A protein surface that mixes charged and nonpolar side chains poses a chemical problem: a binder must cover the greasy patches while finding partners for the polar groups it removes from water. Our target, the DNA protection during starvation protein from Roseobacteraceae, presents such a surface, built from helices and loops. The binder is a nanobody of 126 residues. All structures and binding effects described here are computed, and none is measured.

Target sequence: MKSNSVKEDTLAAVLGKVFRLYVQSHCYHWNVEGPNFRNMHAMFETQYQTLNGFIDAIAERLRVLGIKAPASLDELLALSNATQVSTAQTTDEMLTNHCADFQRFIDVLRNAIQVLDDVRDDGTVGILSDILKWCEKEHWMMSATMK

Starting nanobody: EVQLVESGGGLVQPGGSLRLSCAASGRPLAGFRNAWYRQAPGKGRELVAGIAVFGSTDYADSVKGRFTISRDNAKNTLYLQMNSLRPEDTAVYYCVALDIFNTLPDVSYPEDSQYWGQGTLVTVSS

Here is the predicted structure of the unmutated complex.
């Protein structure tokens, strides 16, 4: 029987990805230019506001499960660490990169849901499923924008 | 890239104690699940102790109550305190940093990786 460490590492993986998307959405919101600026600026703003809520939901769920949550910026940075070079300079590059990162997060969420379902953590599965549905809709919206 | 270097292995009498250290460089250990594995002569590698990203620990039944895993994020170092050593604890001990995505089924991202140290030999002579 696995301990709470399976739930802990699973939620840490999700938290790292959502925090990275949250920061990236802010950065793109600040730096986007060109045609379609107003739509893109607003889209990124809506995204980081929503992702902020998800970060809180995940961190509070860790606390409900009796697991500590990150306590410093350094810990959050370490969790969000992925091979990322900030080379997206145009709106097209930002949107392509952001859409790809959403797909990666969708894949993480699906795998995390499977792990948590296997240990019968229905409450966490519910939280992650709500996040997954939102991410799939956003991915579709961004993909459609690039066409 | 994470590089892991173990130290602290050696020869010890039954009932004795050793403390293994694993110094990490390249990336902070704080973003990983860390573990100690061991491999006895003629056997496969087995998990000895694990420490999850936020500090929860687990232990193989054979070492519970005798071994303690800990991590000092400020020194970027993983430890294994081994007390009440027995001849069956004789093995090469490996430090491992597991990307947290390695705990998910079917993870295949390029950033997913596990990093292993070179191993340090612990011999408990009866």
């Amino acid at each position: 029987m696995k301990s709470n460490s399976v739930k802990e590492d699973t939620l840490a993986a999700v938290l790292g990805k959502v925090f990275r998307l949250y920061v990236q959405s802010h950065c793109y919101h600040w730096n986007v230019e060109g045609p379609n600026f107003r739509n893109m600026h607003a889209m990124f703003e809506t995204q980081y506001q929503t992702l902020n809520g998800f970060i809180d939901a995940i961190a509070e769920r860790l606390r409900v499960l009796g697991i500590k949550a990150p306590a410093s910026l350094d810990e959050l940075l370490a969790l969000s660490n992925a091979t990322q070079v900030s080379t997206a300079q145009t709106t097209d590059e930002m949107l392509t990169n952001h859409c790809a990162d959403f797909q990666r997060f969708i894949d993480v969420l699906r795998n995390a849901i499977q792990v948590l379902d296997d240990v019968r953590d229905d409450g966490t599965v519910g939280i992650l499923s709500d996040i997954l549905k939102w991410c799939e809709k956003e991915h579709w919206m961004m993909s459609a924008t690039m066409k | 890239e994470v590089q892991l270097v173990e130290s602290g292995g050696g020869l010890v009498q039954p009932g004795g104690s050793l403390r293994l250290s694993c110094a990490a460089s390249g990336r902070p250990l704080a973003g990983f699940r860390n573990a100690w594995y061991r491999q006895a002569p003629g056997k496969g590698r087995e998990l000895v102790a694990g420490i999850a990203v936020f500090g929860s620990t687990d232990y193989a039944d054979s070492v519970k109550g005798r071994f303690t895993i800990s991590r000092d994020n400020a020194k970027n170092t993983l430890y294994l305190q081994m007390n009440s050593l027995r001849p069956e604890d004789t093995a090469v001990y490996y430090c491992v940093a597991l990307d947290i995505f390695n705990t998910l089924p079917d993870v295949s991202y390029p950033e997913d990786s596990q990093y292993w140290g070179q191993g340090t030999l612990v011999t408990v002579s009866s």

Numbering is sequential along each chain, with no antibody scheme. At the start, binder Arg33 in CDR1 pairs with target Asp9, and CDR2 gathers around target Glu8. CDR3 reaches from target Ala13 and Lys17 to the helix bearing target Asn111. Each design mutates the running best, initially this starting nanobody.

Phe101Asp leaves the nanobody an about equally good binder in the prediction. The CDR3 phenylalanine rests against target Ala13, Lys17 and Val108, whereas aspartate forms a salt bridge with Lys17. Binder Ile100 gains contact with target Asp9, but binder Pro105 lets go of target Val115, and binder Tyr109 of target Arg104. Gains and losses plausibly cancel, and the starting design stays.

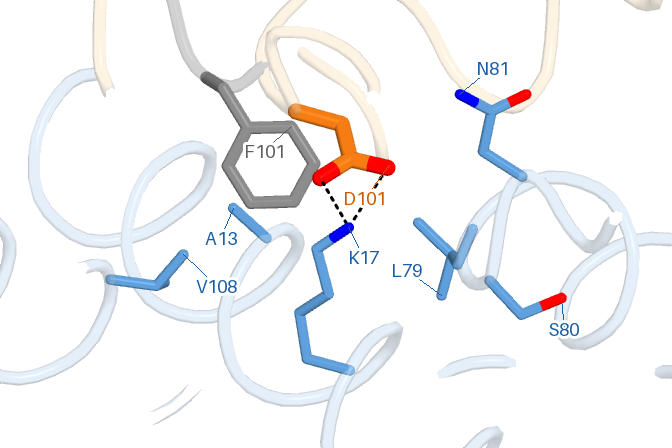
Phe101Asp near target Ala13, Lys17 and Val108, with the old side chain gray, the new one orange and target residues blue. Throughout, dashed lines are the polar contacts of just the one model drawn; the text counts only contacts that most of the models share.

Ala52Arg has as its predicted consequence a large loss in complex formation. The small CDR2 alanine sits against target Glu8, and with arginine no reliable bound arrangement emerges. A positive charge might seem to suit this acidic neighborhood, but there is probably too little room for so long a side chain. Alanine is retained.

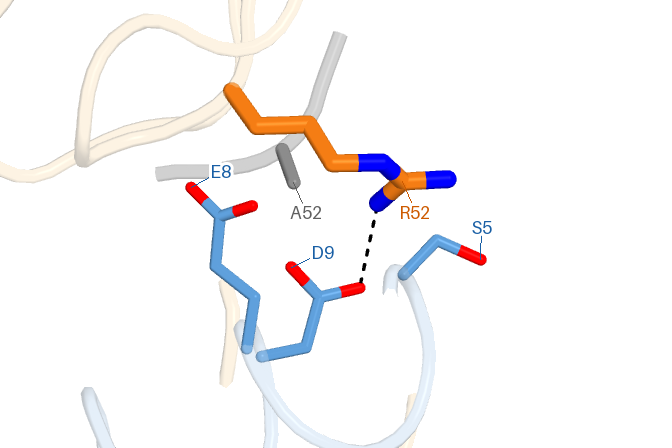
Ala52Arg beside target Ser5, Glu8 and Asp9.

For Val53Ala with Val107Gly, the bottom line is improved predicted binding. In CDR2, residue 53 keeps its backbone hydrogen bond to target Asp9 but stops touching target Ala12. In CDR3, residue 107 gives up a glancing contact with target Asn111. New backbone hydrogen bonds join binder Ser56 to target Glu8 and binder Thr103 to target Asn111, and binder Ile100 meets target Asp9, although some packing elsewhere is lost. Smaller side chains may let the loops settle closer. Neither mutation can be credited alone, and both are carried forward.

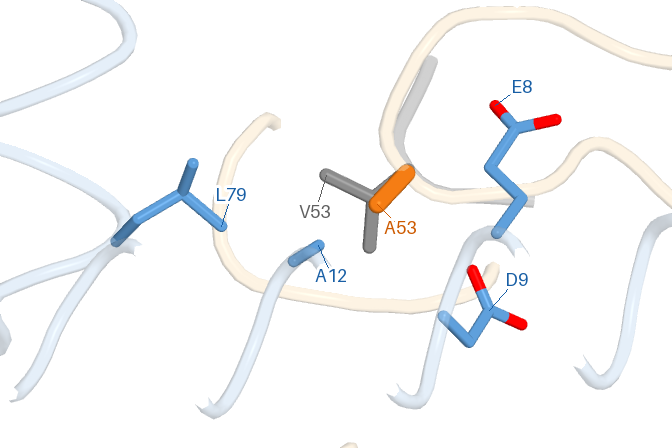
Val53Ala with target Glu8, Asp9, Ala12 and Leu79.

The computed effect of Asp106Gly on binding is roughly neutral. The CDR3 aspartate only grazes target Asp118, a like charge, while glycine makes a backbone hydrogen bond to it. However, binder Thr103 loses its side-chain hydrogen bond to target Asn111, and binder Pro105 comes off target Gln114, which may offset the benefit. The running best is unchanged.

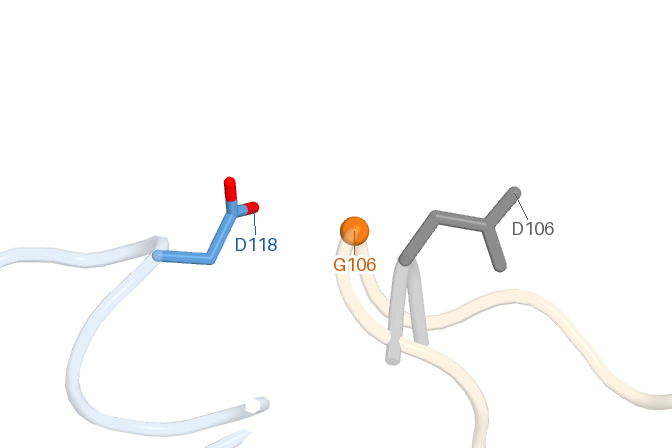
Asp106Gly opposite target Asp118.

Given Thr103Ile, the design is expected to surpass the running best. This CDR3 position keeps its backbone hydrogen bond to target Asn111 and trades the hydroxyl's bond to that residue for packing against target Val6. Isoleucine branches like threonine but is nonpolar, so covering the valine seems worth more than a hydrogen bond that water could also supply. Ile103 is kept.

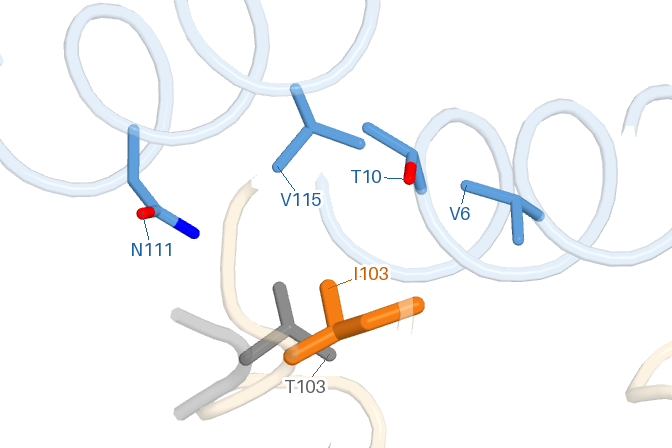
Thr103Ile among target Val6, Thr10, Asn111 and Val115.

With Phe54Ser and Tyr109Ser on the binder, predicted binding goes down. The CDR2 phenylalanine lies among target Glu8, Ala12, Leu62, Lys68, Pro70 and Leu79, of which serine reaches only Glu8 and Pro70. Binder Tyr109 had only a faint contact with target Asp9 to lose. New polar links, including a salt bridge from binder Arg33 to target Glu8, come with lost ones, including the backbone bond from binder Ala53 to target Asp9. Uncovering the nonpolar patch is the likelier cause, though the mutations are not separated. Both are dropped.

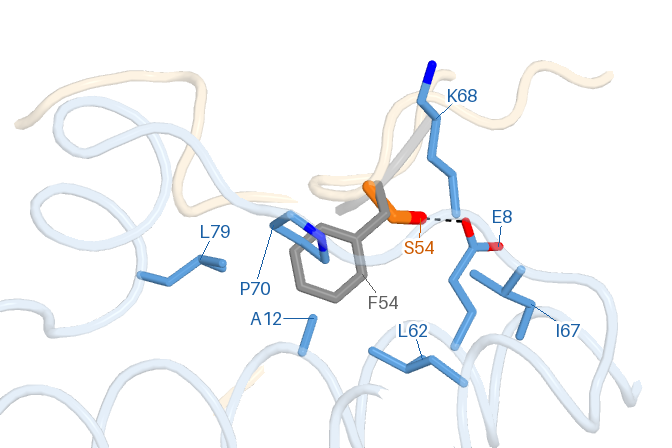
Phe54Ser amid target Glu8, Ala12, Leu62, Lys68, Pro70 and Leu79.

Asp106Gly, now made alongside Ile103, brings a predicted gain in complex formation. Glycine again replaces a marginal approach to target Asp118 with a backbone hydrogen bond, and this time nothing is lost elsewhere. The two backgrounds differ only at binder position 103, where isoleucine has no side-chain hydrogen bond to forfeit, which may explain the difference. A mutation's value can depend on its neighbors. Gly106 joins the running best.

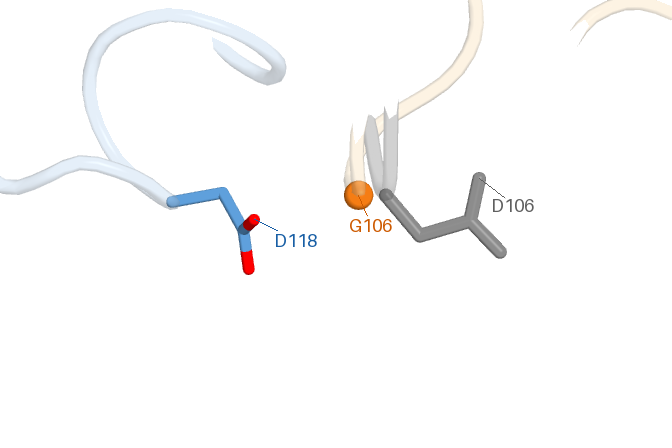
Asp106Gly and the target's Asp118.

Phe54Tyr together with Phe101Tyr leaves a binder that is predicted to be weaker. Tyr54 hydrogen bonds to the backbone of target Lys68 but loses the phenylalanine's contacts with target Glu8 and Leu62. Binder Ala53 and Gly55 also lose their backbone bonds to target Asp9 and Glu8, respectively. Tyr101 keeps its packing, adds target Val108, and bonds to the backbone of target Ala13 and Leu79. The losses cluster in CDR2, suggesting without proof that the hydroxyl at 54 displaces that loop. Neither tyrosine is kept.

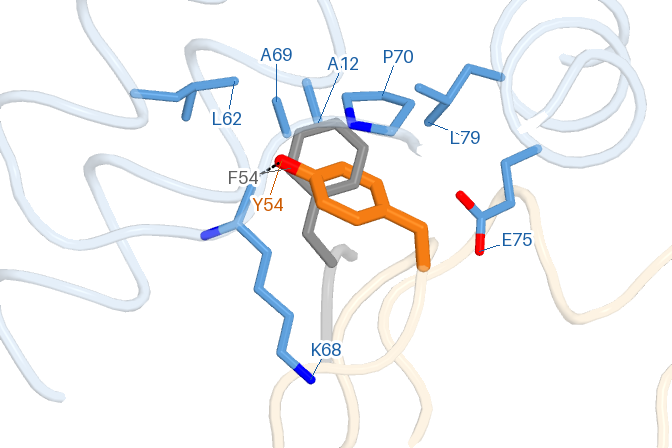
Phe54Tyr surrounded by target Ala12, Leu62, Lys68, Pro70, Glu75 and Leu79.

The verdict on Pro28Val with Ser56Ile is much poorer predicted binding. In CDR1, valine touches target Ala78 just as proline does. Ile56 keeps the backbone bond to target Glu8, loses serine's side-chain bond to it, and lies against target Asn4, Glu8 and Ile67. These contacts hardly explain so large a drop. Nonpolar bulk beside a carboxylate may contribute, as may the loss of proline's rigidity. The pair is set aside.

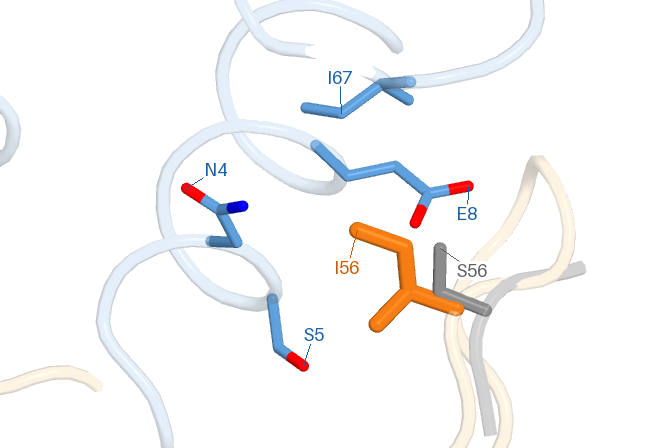
Ser56Ile next to target Asn4, Ser5, Glu8 and Ile67.

The modelled effect of Arg33His with Phe101Asp is favorable. Histidine stays against target Asp9, with a hydrogen bond replacing arginine's salt bridge. Asp101 exchanges packing on target Ala13 and Lys17 for a salt bridge to that lysine and a hydrogen bond to target Asn81. Phe101Asp alone is neutral in the starting design, where the Asn81 bond is absent, so the gain could come from histidine, from a better placed aspartate, or from both. Both are carried forward.

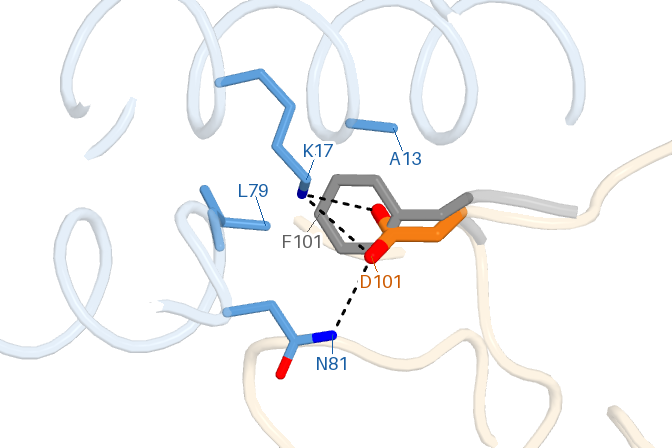
Phe101Asp with target Ala13, Lys17, Leu79 and Asn81.

Given Ala52Ile and Gly107Ile, the design is expected to fall far short of the running best. Beforehand, Ala52 sits against target Glu8 and Gly107 skims target Met1 and Val6. The mutant cannot be placed on the target with confidence, so there are no new contacts to read. Crowding at 52 would agree with the Ala52Arg result, though 107 may also matter. Both small residues stay.

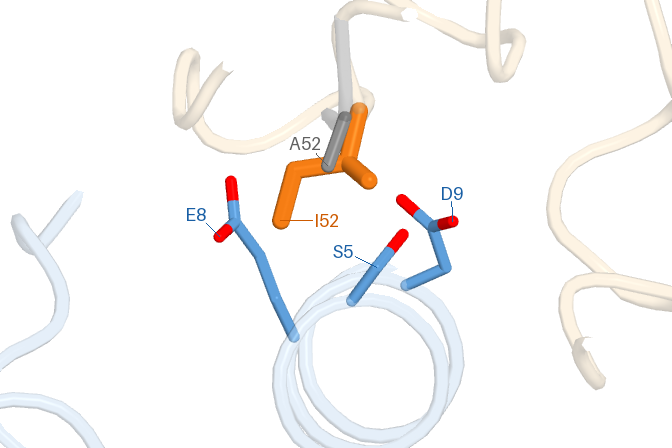
Ala52Ile laid onto the earlier design's pose, near target Ser5, Glu8 and Asp9.

Asp58Trp and Tyr109Arg send predicted binding sharply down. In the running best, Asp58 of CDR2 lies against target Lys2, and Tyr109 of CDR3 brushes target Asp9. Again no dependable complex emerges, so contacts cannot explain the result. Replacing an acid beside a lysine with a bulky ring is one possible cause, but the arginine cannot be cleared. Neither is adopted.

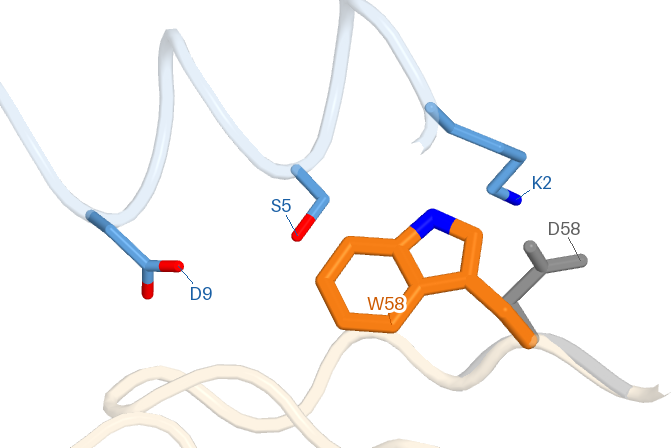
Asp58Trp laid onto the earlier design's pose, near target Lys2, Ser5 and Asp9.

Ala52Lys with Asp58Ile leaves a far weaker binder in the prediction. Lys52 trades alanine's contact with target Glu8 for a salt bridge to target Asp9 and a hydrogen bond to target Asn4. Ile58 leaves target Lys2 and scarcely reaches Asn4. The whole nanobody shifts: its His33 and Ala53 lose their hydrogen bonds to target Asp9, and its Pro28 parts from target Ala78. An attractive new salt bridge apparently cannot pay for a displaced interface, and the running best stands.

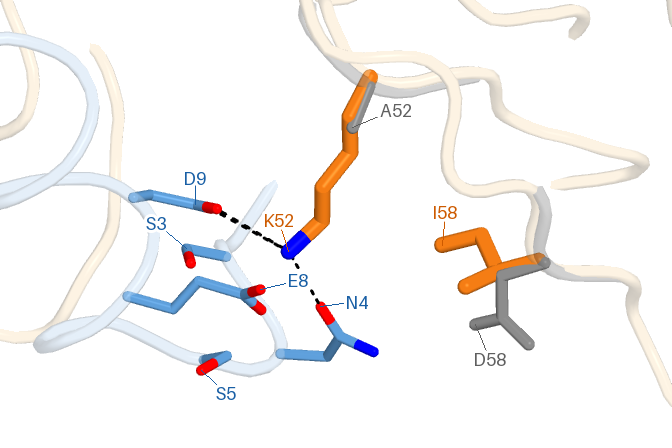
Ala52Lys and Asp58Ile near target Asn4, Glu8 and Asp9, with the old binder laid onto the new pose.

For Gly31Val with His33Asn, both in CDR1, the computed consequence is a loss in complex formation. Valine turns glycine's light touch on target Ala78 and Leu79 into real packing. Asparagine keeps a hydrogen bond to target Asp9 but lacks histidine's packing there, and binder Phe54 loses contact with target Lys68. Either the missing ring or the loss of glycine's backbone freedom could be responsible. Neither mutation is retained.

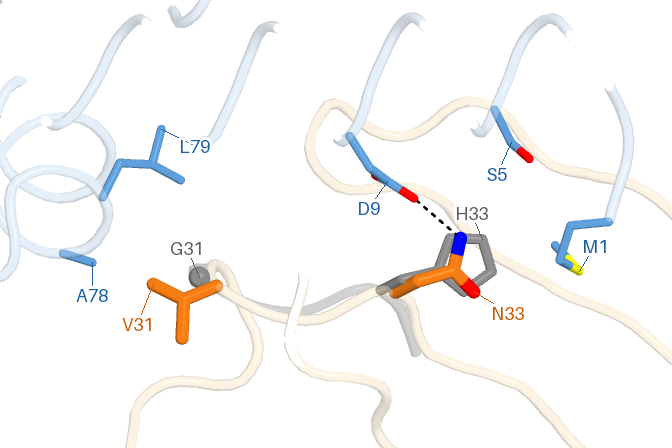
His33Asn and Gly31Val with target Ser5, Asp9, Ala78 and Leu79.

The bottom line on Ser56Asp is that predicted binding is essentially unaffected. Serine's hydrogen bonds to target Glu8 disappear, and a like charge now sits close to that glutamate. In return, aspartate packs against target Glu8 and Lys68 and bonds to the lysine's backbone, while binder Phe54 gains target Ala69. The new contacts seem to balance the cost, so the serine hydroxyl appears replaceable. Ser56 stays.

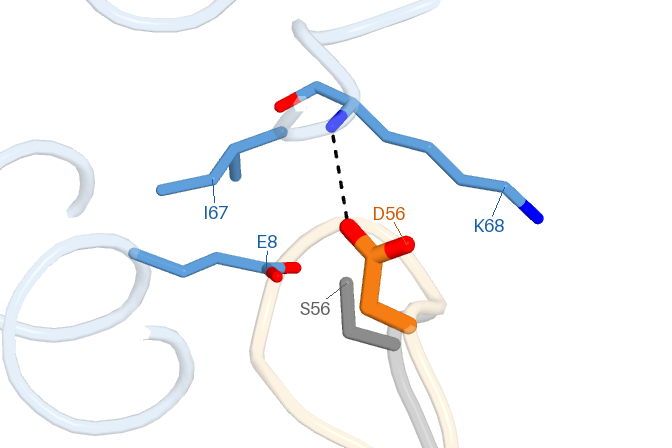
Ser56Asp beside target Glu8, Ile67 and Lys68.

The best design overall carries Arg33His, Val53Ala, Phe101Asp, Thr103Ile, Asp106Gly and Val107Gly. It is predicted to bind far better than the start, with a confidently modelled interface.

Its sequence is: EVQLVESGGGLVQPGGSLRLSCAASGRPLAGFHNAWYRQAPGKGRELVAGIAAFGSTDYADSVKGRFTISRDNAKNTLYLQMNSLRPEDTAVYYCVALDIDNILPGGSYPEDSQYWGQGTLVTVSS

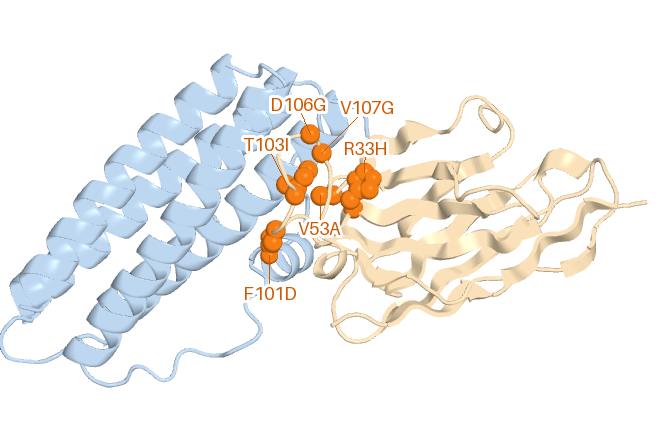
The whole final complex, with the target pale blue, the binder pale orange and side chains that differ from the start as orange spheres.

Against this target, the predictions favor a compact CDR2 whose backbone, from binder positions 53 to 56, hydrogen bonds to target Glu8 and Asp9. Alanine suits positions 52 and 53, and serine or aspartate suits 56. Binder Phe54 supplies a nonpolar ring for the patch formed by target Ala12, Leu62, Pro70 and Leu79. Binder position 33 does well with a side chain that both packs and bonds against target Asp9, as histidine does.

In CDR3, the favored arrangement places Ile100 over target Ala12 and Ala13, Ile103 against target Val6, and Pro105 on target Gln114 and Val115. Binder Asp101, accompanied by His33, serves target Lys17 and Asn81. Binder Gly106 offers its backbone to target Asp118, which helps once Ile103 is present.

The predictions most clearly disfavor bulk at binder position 52, even with a complementary charge. With less certainty, because these mutations come in pairs, they also argue against serine or tyrosine at 54, nonpolar replacements for Ser56 or Asp58, and branched side chains in place of Pro28, Gly31 or Gly107. A new side-chain contact appears to help only when the close fit of the loops survives it.